Reading an Antibody Interface on a Secreted Glycoprotein

An arginine on a strand of the target, a secreted glycoprotein, lies between a valine and a glutamate, putting positive, hydrophobic and negative side chains in a row. An antibody Fv is modelled against this patch. All structures here, and the direction of every change in binding, come from computation and have not been checked by experiment.

Target sequence: MNRRTLLRRTAAASVALPLAGCLRSGNDEAGLTVAESTYEEGENGNAVVVATVSNPSGREASGTLYVNTEFDDESYTRVREITLGPNETTVVRVEYDVAYDDVTNASWNTDIVED

Starting Fv: VH: EVQLVESGGGLVQPGGSLRLSCAASGFTFSKFLMNWVRQAPGKGLEWVGEINSKSKSYTTHYAESVKGRFTISRDDSKNSLYLQMNSLKTEDTAVYYCARAVSRTRNDPYFYSFLEPWGQGTTVTVSS VL: DIVMTQTPLSLSVTPGQPASISCKSSQSLDKDRYGNFINWVLQKPGQSPQRLIYEASQRSSGVPDRFSGSGSGTDFTLKISRVEAEDVGVYYCMQSVKPLTFGQGTKLEIK

This is the structural model for those sequences.
């Protein structure tokens, strides 16, 4: 049976920050951020969410990445510890015990809770 | 970085009381569920109890072995966790650790993925 | 309460050789929706416990890749591909479905 997988990345609700004016100094207020996330088939045929996490700040940052997915009508949550030095980036792969070809609709979002 | 430091251990007689403290630093203490875990001499690890964050109304849960005798509290303004131990028994002799819990989901108050960090421990000896 | 049963309770291993520790839970630890509720904790001699593996197979920061965790359902395994002197200590499996319970511990020694 040939099926097109419908893919949808959803944005997680994060802290609502005011859209203030520009910050003038080498401020490192921003900590860990998810630069991008994708959904793909892993080497073993299982569903995989790949998240690129970056620390654009000038200091070490640590926290917890939450990856929330929905495959058809089933919801999944996975948790990953993140620690990144200044301007570092890492790729986090979350593999599910779910065959990629069995998924008709996939959506996912990511969220970070800093320490 | 992320650290927990226990204090307040000591020698106490059966039936006595003792209050342990755990000082937190390097993370936003008020966001996290906190735990006490103990280890009797030469024995394994035993969970003692937990206290939720303010957003979960500071709800507490205890191991059956300590229920009614121990009380967990916290002061988020001081980044501090406490264990009040009353009616102490010799089987309460242990090293007591505090540990931070990271919840499995942002909103689930009863499940967590792991305990990290653990403190260095403080020793309680209950003896005549 | 979920009972965690570790085997063996003691290991004596020649440096460079592999080690394997089994942990069985009395109930299934839910994998598919929330990940595995299984953790491995190492207590080195004279030290406090420290997290080694979380969600069955995720290494904590700074844990060498010679440590690996695996398993699902009720059966979980911690493997060390090549034991080193610094690996001595007591290994506990821990499940984080409340109330938290620990295995009895496995003491790893160098032979």
């Amino acid at each position: 049976m040939n099926r097109r997988t419908l893919l949808r990345r959803t944005a997680a609700a994060s802290v609502a920050l005011p859209l203030a004016g520009c910050l003038r100094s080498g401020n490192d207020e921003a900590g860990l951020t998810v630069a991008e996330s994708t959904y793909e088939e892993g080497e073993n045929g299982n569903a995989v969410v790949v998240a690129t996490v970056s620390n654009p700040s000038g200091r070490e940052a640590s926290g917890t990445l939450y990856v929330n997915t929905e495959f058809d009508d089933e919801s999944y949550t996975r948790v990953r510890e993140i620690t990144l030095g200044p301007n570092e980036t890492t790729v986090v792969r979350v593999e599910y015990d779910v065959a990629y070809d069995d998924v008709t609709n996939a959506s996912w979002n990511t969220d970070i809770v800093e320490d | 970085e992320v650290q927990l430091v226990e204090s307040g251990g000591g020698l106490v007689q059966p039936g006595g009381s003792l209050r342990l403290s755990c000082a937190a630093s390097g993370f936003t203490f008020s966001k996290f569920l906190m735990n006490w875990v103990r280890q009797a001499p030469g024995k394994g690890l035993e969970w003692v109890g937990e206290i939720n964050s303010k957003s979960k109304s500071y709800t507490t849960h205890y191991a059956e072995s300590v229920k009614g005798r121990f009380t967990i509290s916290r002061d988020d303004s001081k980044n501090s966790l406490y264990l009040q131990m009353n009616s102490l028994k010799t089987e309460d002799t242990a090293v007591y650790y505090c540990a931070r819990a990271v919840s499995r989901t942002r909103n689930d108050p009863y499940f967590y993925s792991f305990l990290e960090p653990w403190g260095q421990g403080t020793t309680v000896t209950v003896s005549s | 309460d979920i009972v965690m049963t570790q085997t063996p309770l003691s290991l004596s291993v020649t440096p460079g050789q592999p080690a394997s520790i089994s942990c069985k839970s009395s109930q299934s630890l839910d994998k598919d929706r929330y990940g595995n509720f299984i953790n491995w904790v190492l207590q080195k001699p004279g030290q406090s416990p420290q997290r080694l593996i979380y969600e069955a197979s995720q290494r904590s920061s700074g844990v060498p890749d010679r440590f690996s965790g695996s398993g699902s359902g009720t059966d979980f395994t911690l493997k060390i591909s090549r034991v080193e002197a610094e690996d001595v200590g007591v290994y506990y499996c821990m499940q984080s479905v409340k109330p938290l319970t620990f295995g009895q511990g496995t003491k790893l020694e160098i032979k």

Numbering runs sequentially along each chain rather than by an antibody scheme, and binder residues are marked VH or VL. The arginine is target Arg80, met by VL Tyr54, Glu55 and Gln58. CDR-L1 lies along target Glu74 to Arg78, while VH reaches target Thr64, Tyr66 and the stretch ending at Asp115. Each variant is made from the current lead and compared with it, beginning with this Fv.

1. What happens if we change VH Lys56 to Asn and VL Asp32 to Arg? Prediction: The pair is strongly damaging. VH Lys56 has no lasting target contact, while VL Asp32 hydrogen-bonds through its backbone to target Arg78. Reversing a charge beside that arginine may cause repulsion, but the variant cannot be placed reliably and the mutations are not separated.

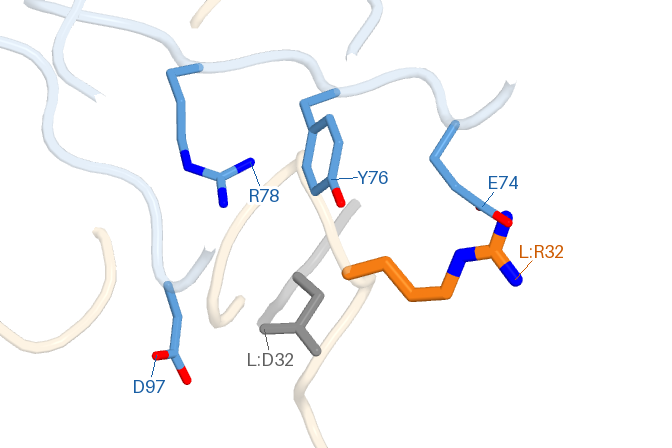
VL Asp32 to Arg overlaid on the earlier pose, with the old side chain gray, the new one orange, and target Glu74, Tyr76 and Arg78 blue. Only one of the repeated predictions is pictured each time, with dashes for its possible hydrogen bonds; the discussion ignores those that don't recur across predictions.

2. What about VL Glu55 to Arg, in CDR-L2? Prediction: This is expected to be severely damaging. The glutamate forms a salt bridge with target Arg80, rests against Val79 and hydrogen-bonds to its backbone. No dependable arrangement emerges for the arginine, which presumably turns attraction into repulsion.

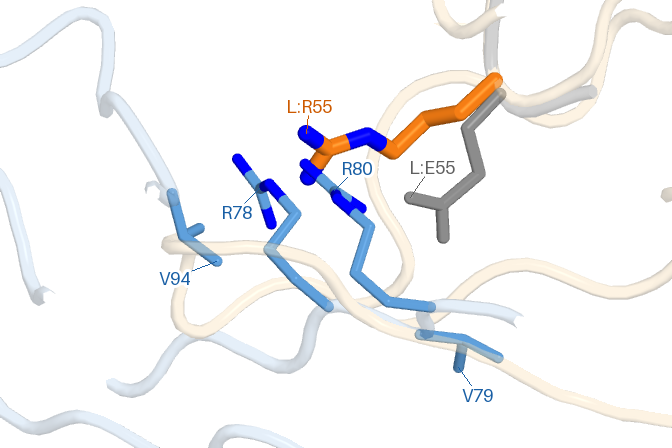
VL Glu55 to Arg, overlaid near target Val79 and Arg80.

3. How does VL Glu55 to Asp fare alongside VH Ser113 to Asp? Prediction: Together they are highly damaging. Both original residues touch target Val79, and the new contacts are uncertain. The shorter VL acid may fall short of target Arg80, or the VH acid may sit poorly against a hydrophobic side chain.

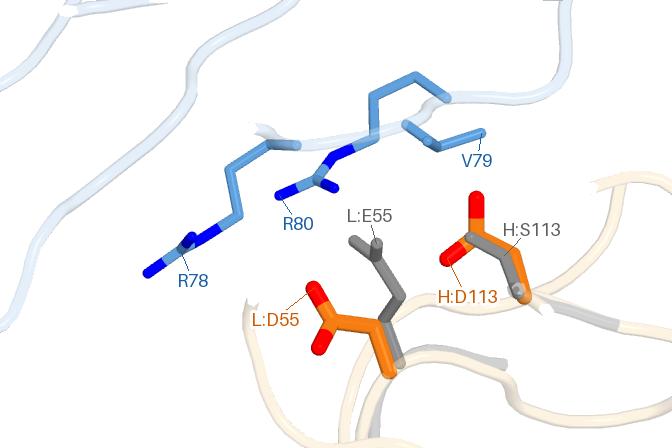
VL Glu55 to Asp and VH Ser113 to Asp, overlaid near target Val79 and Arg80.

4. What does VL Asp32 to Arg do alone? Prediction: It is damaging, though less so than variant 1. A backbone bond to target Arg78 needs no particular side chain, so charge or bulk is the likelier cause, but there is no trustworthy structure to check.

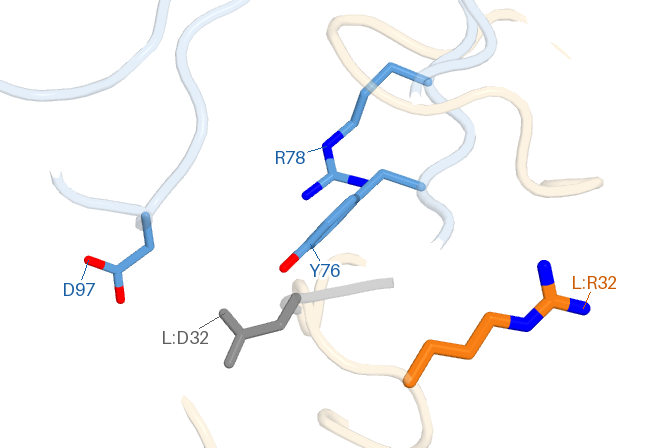
VL Asp32 to Arg, overlaid near target Tyr76, Arg78 and Asp97.

5. Suppose we combine VH Arg106 to Val, VH Phe114 to Leu and VL Gln58 to Asp? Prediction: The set is damaging and leaves the pose unresolved. VH Arg106 pairs with target Asp111, bonds to the Ile112 backbone and lies against Val113. VL Gln58 hydrogen-bonds to target Arg80, and VH Phe114 grazes target Val79. Valine cannot keep the salt bridge, but any of the mutations could contribute.

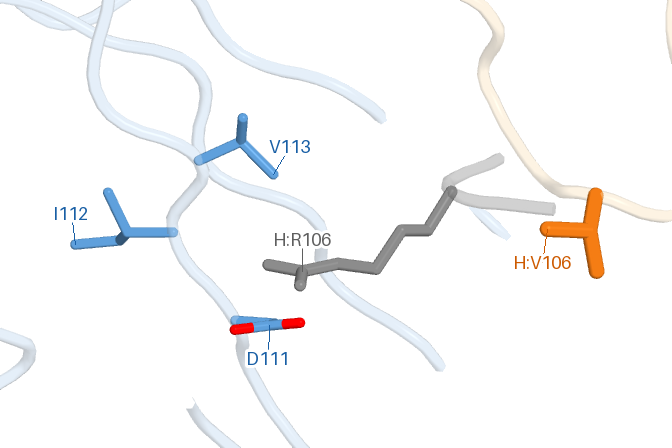
VH Arg106 to Val, overlaid near target Asp111, Ile112 and Val113.

6. And VH Arg106 to Lys with VL Tyr54 to Arg? Prediction: These are computed to be very damaging. Lysine keeps the charge facing target Asp111, whereas the VL framework loses a ring that lies on target Arg80 and Glu81 and a hydrogen bond to the Glu81 backbone. Repulsion from target Arg80 is plausible, though the new geometry is unknown.

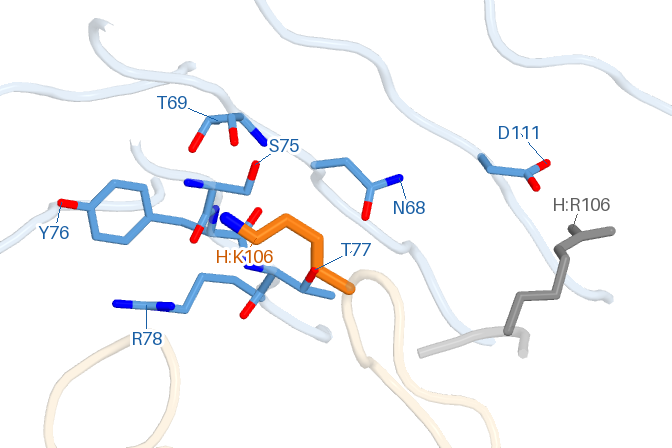
VH Arg106 to Lys, overlaid near target Asn68, Thr77 and Asp111.

7. What follows from VL Arg33 to Lys? Prediction: It is tolerated, with no clear change, so the current lead stays. Arginine's salt bridge to target Glu74 and backbone pairing with Thr77 give way to contact with Ser75 and a backbone bond to Arg78. The trade appears roughly even.

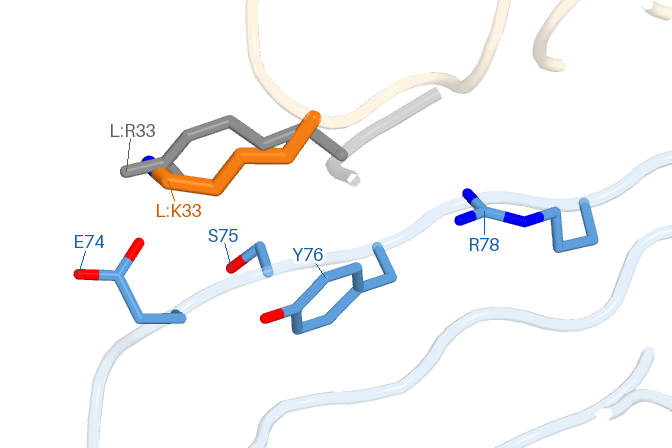
VL Arg33 to Lys beside target Glu74, Ser75 and Arg78.

8. What if VL Asp32 to Arg comes with VL Tyr34 to Leu? Prediction: The combination is strongly damaging, with no settled placement. VL Tyr34 only brushes target Thr77 and Arg78, so its contacts do not explain why this fares worse than variant 4.

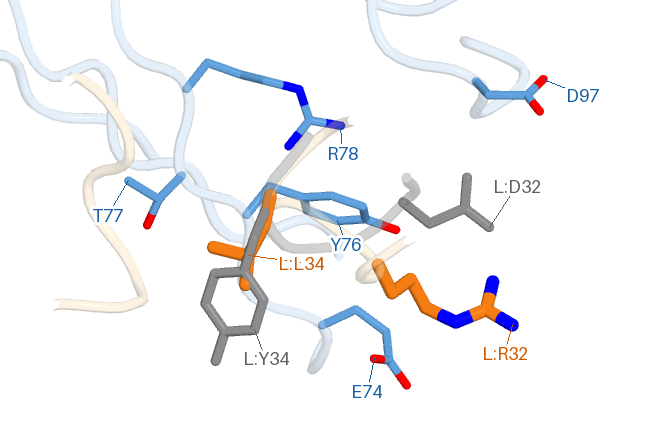
VL Asp32 to Arg and Tyr34 to Leu, overlaid near target Thr77 and Arg78.

9. How does CDR-L2 respond to VL Glu55 to Ser and VL Ser60 to Thr? Prediction: The effect is damaging. Serine cannot replace the salt bridge to target Arg80, a likely cost. With the new contacts undetermined, VL position 60, at the edge of target Glu81, may also matter.

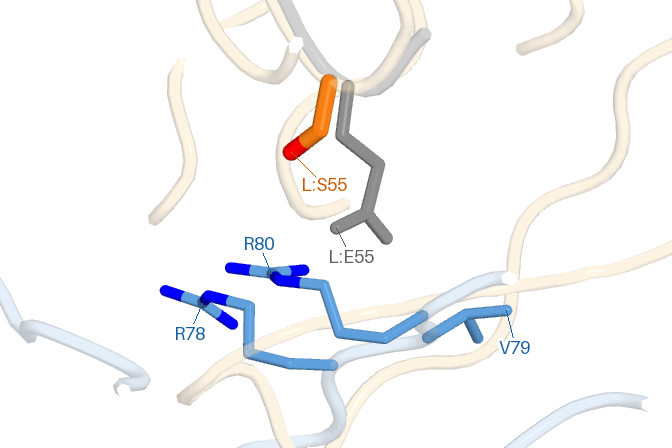
VL Glu55 to Ser, overlaid near target Val79 and Arg80.

10. What of VH Arg104 to Val together with VL Asp32 to Arg and VL Tyr34 to Leu? Prediction: The trio is tolerated, about level with the current lead, and is not kept. VL Arg32 retains the backbone bond to target Arg78, forms a salt bridge with Glu74 and hydrogen-bonds to Tyr76. VL Glu55 trades its target Val79 contacts for a salt bridge with Arg78. Only VH Arg104 to Val distinguishes this from variant 8, so it accounts for the recovery. Both side chains there merely skim target Tyr66, Thr77 and Val79, suggesting an indirect effect, perhaps through overall charge.

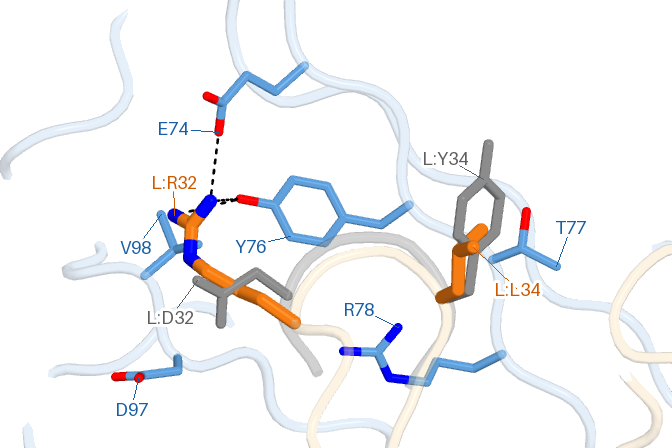
VL Asp32 to Arg and Tyr34 to Leu beside target Glu74, Tyr76 and Arg78.

11. What do you expect from VL Ser60 to Asn? Prediction: It is severely damaging, and the complex becomes ill-defined. The serine's faint contact with target Glu81 does not explain so large an effect. There may be little room for a bigger side chain.

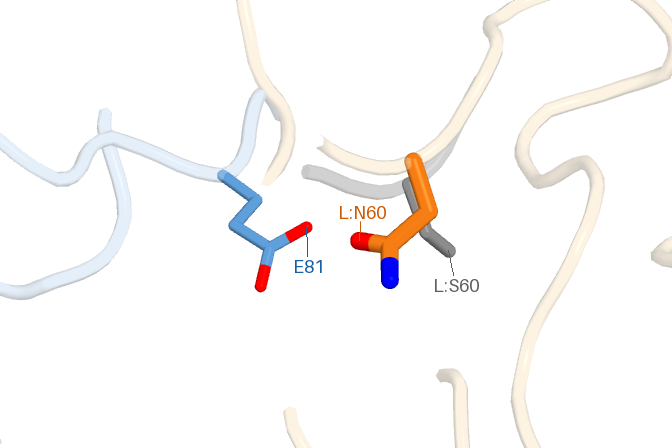
VL Ser60 to Asn, overlaid near target Glu81.

12. Within VH, what comes of Gly26 to Arg, Lys31 to His and Arg100 to Asn? Prediction: They are highly damaging as a group. VH Arg100 forms a salt bridge with target Asp115, which VH Gly26 grazes, and VH Lys31 bonds to the target Glu114 backbone. Losing the bridge is a reasonable suspect, but no reliable model singles it out.

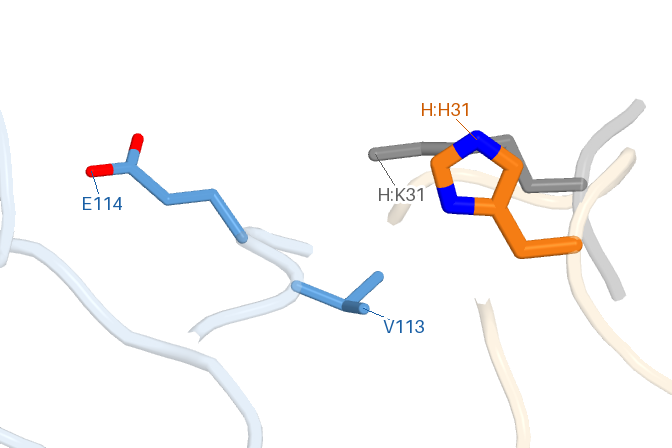
VH Lys31 to His, overlaid near target Val113 and Glu114.

13. How about VH Ser103 to Asn, VL Asp32 to Gly and VL Tyr54 to Phe? Prediction: This variant is strongly damaging, and its contacts cannot be assigned. The backbones of VH Ser103 and VL Asp32 bond to target Tyr66 and Arg78, respectively. The mutations may reshape those loops, while phenylalanine lacks the hydroxyl that likely bonds to the target Glu81 backbone.

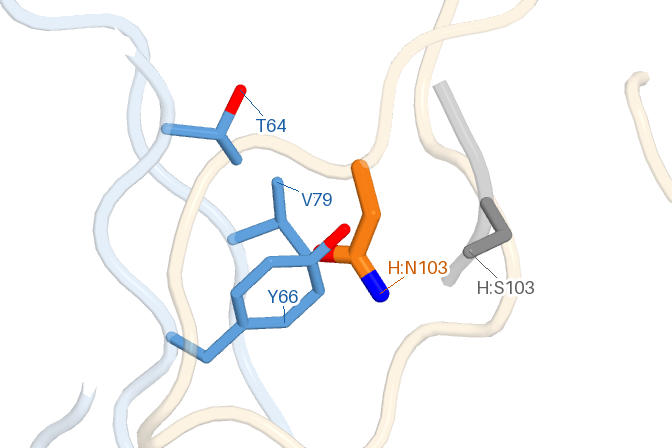
VH Ser103 to Asn, overlaid near target Thr64, Tyr66 and Val79.

14. What happens with VH Arg106 to Val, VL Asp32 to Arg and VL Arg33 to Lys? Prediction: The combination is advantageous and becomes the current lead. VL Arg32 takes over the target Glu74 salt bridge from its neighbour and hydrogen-bonds to target Tyr76, while VL Lys33 makes backbone bonds to target Thr77 and Arg78. VL Glu55 again exchanges target Val79 for Arg78, and VH Val106 gives up the arginine's contacts. As in variant 10, VL Arg32 is accommodated when CDR-H3 loses an arginine, which suggests charge balance, although no single mutation can take the credit.

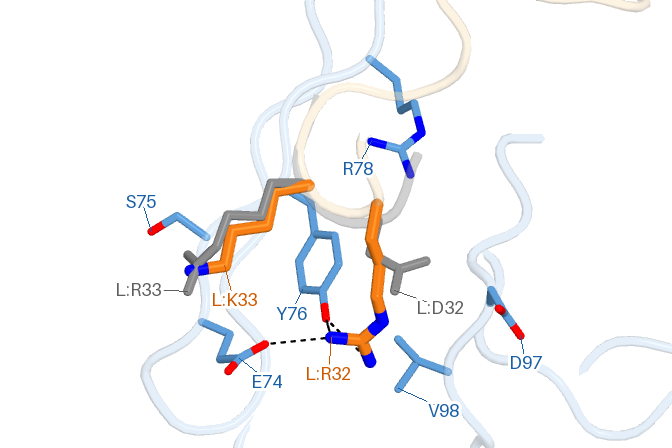
VL Asp32 to Arg and Arg33 to Lys beside target Glu74, Tyr76 and Arg78.

15. What if we now change VH Ser55 to Ala and VL Gln58 to Val? Prediction: The result is very damaging, with no convincing pose. VH Ser55 has no stable target contact, but VL Gln58 lies against target Arg80 and hydrogen-bonds to it. Valine's side chain cannot make that bond, making it the likelier cause.

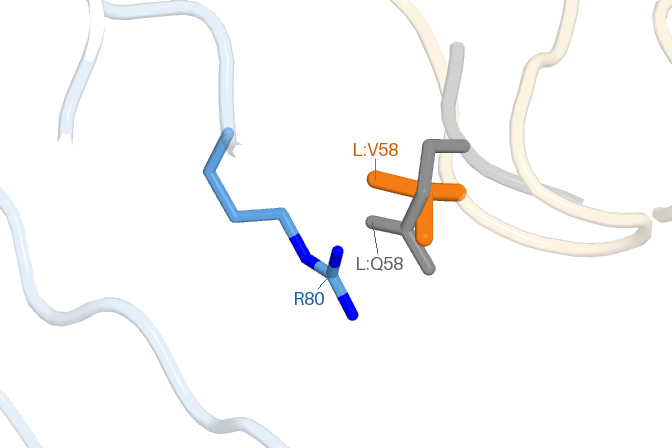
VL Gln58 to Val beside target Arg80.

16. What does VH Glu116 to Asn do in CDR-H3? Prediction: It is advantageous and joins the current lead. The glutamate has no steady partner on the target, whereas asparagine hydrogen-bonds to target Glu81. Removing a negative charge near that acid may also help. The gain comes despite VH Val102 leaving target Thr64 and VL Ser61 losing its backbone bond to target Glu81.

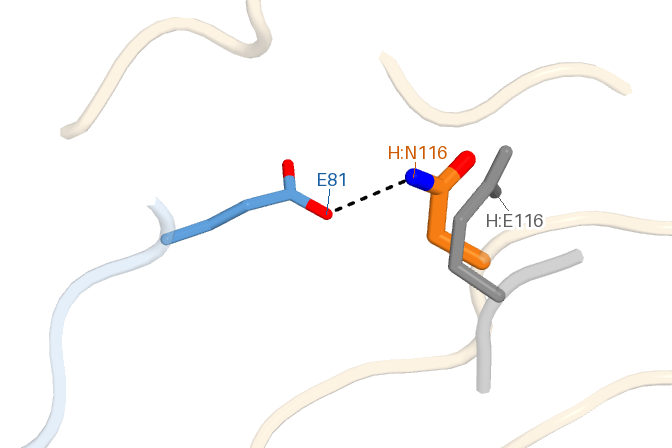
VH Glu116 to Asn beside target Glu81.

17. And VH Arg104 to Val with VH Thr105 to Asp? Prediction: The pair is advantageous, and both are kept. VH position 104 touches the target only lightly before and after, and VH Asp105 just reaches target Tyr66 where threonine has no lasting contact. The contacts lost in variant 16 return, while VH Lys31 slips off target Val113 and VL Arg32 off target Tyr76. Direct contacts explain little here, but a less positive loop may settle better.

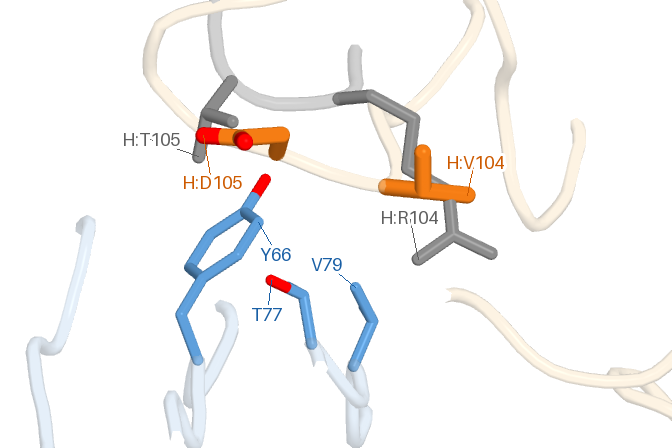
VH Arg104 to Val and Thr105 to Asp beside target Tyr66, Thr77 and Val79.

Variant 17 is the best design, predicted to be strongly advantageous over the start, with a moderately confident interface. It carries VH Val104, Asp105, Val106 and Asn116, plus VL Arg32 and Lys33.

Final Fv: VH: EVQLVESGGGLVQPGGSLRLSCAASGFTFSKFLMNWVRQAPGKGLEWVGEINSKSKSYTTHYAESVKGRFTISRDDSKNSLYLQMNSLKTEDTAVYYCARAVSVDVNDPYFYSFLNPWGQGTTVTVSS VL: DIVMTQTPLSLSVTPGQPASISCKSSQSLDKRKYGNFINWVLQKPGQSPQRLIYEASQRSSGVPDRFSGSGSGTDFTLKISRVEAEDVGVYYCMQSVKPLTFGQGTKLEIK

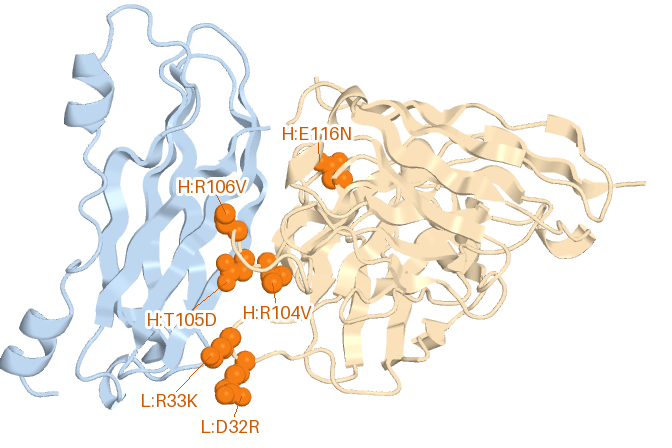
The final complex, with the target pale blue, the binder pale orange and side chains that differ from the start as orange spheres.

So what does this target want? Around target Arg80 and Glu81, the predictions favor a long acid at VL Glu55, a hydroxyl-bearing ring at VL Tyr54, an amide at VL Gln58 and a small VL Ser60, with VL Arg51 supplying a salt bridge to target Glu81. Nearby, they prefer neutral VH Asn116 to glutamate, although its hydrogen bond does not persist in the final model.

Along target Glu74 to Arg78, they favor VL Arg32 for the salt bridge and VL Lys33 for backbone pairing, provided CDR-H3 carries fewer arginines. In the final model, VH Val102 meets target Thr64, VH Ser103 and Val106 meet target Tyr66, small VH Ser113 meets target Val79, and VH Arg100 pairs with target Asp115. The predictions argue against positive charges facing target Arg80, against removing its polar partners, and against introducing VL Arg32 alone. Preferences drawn from combined mutations remain the least certain.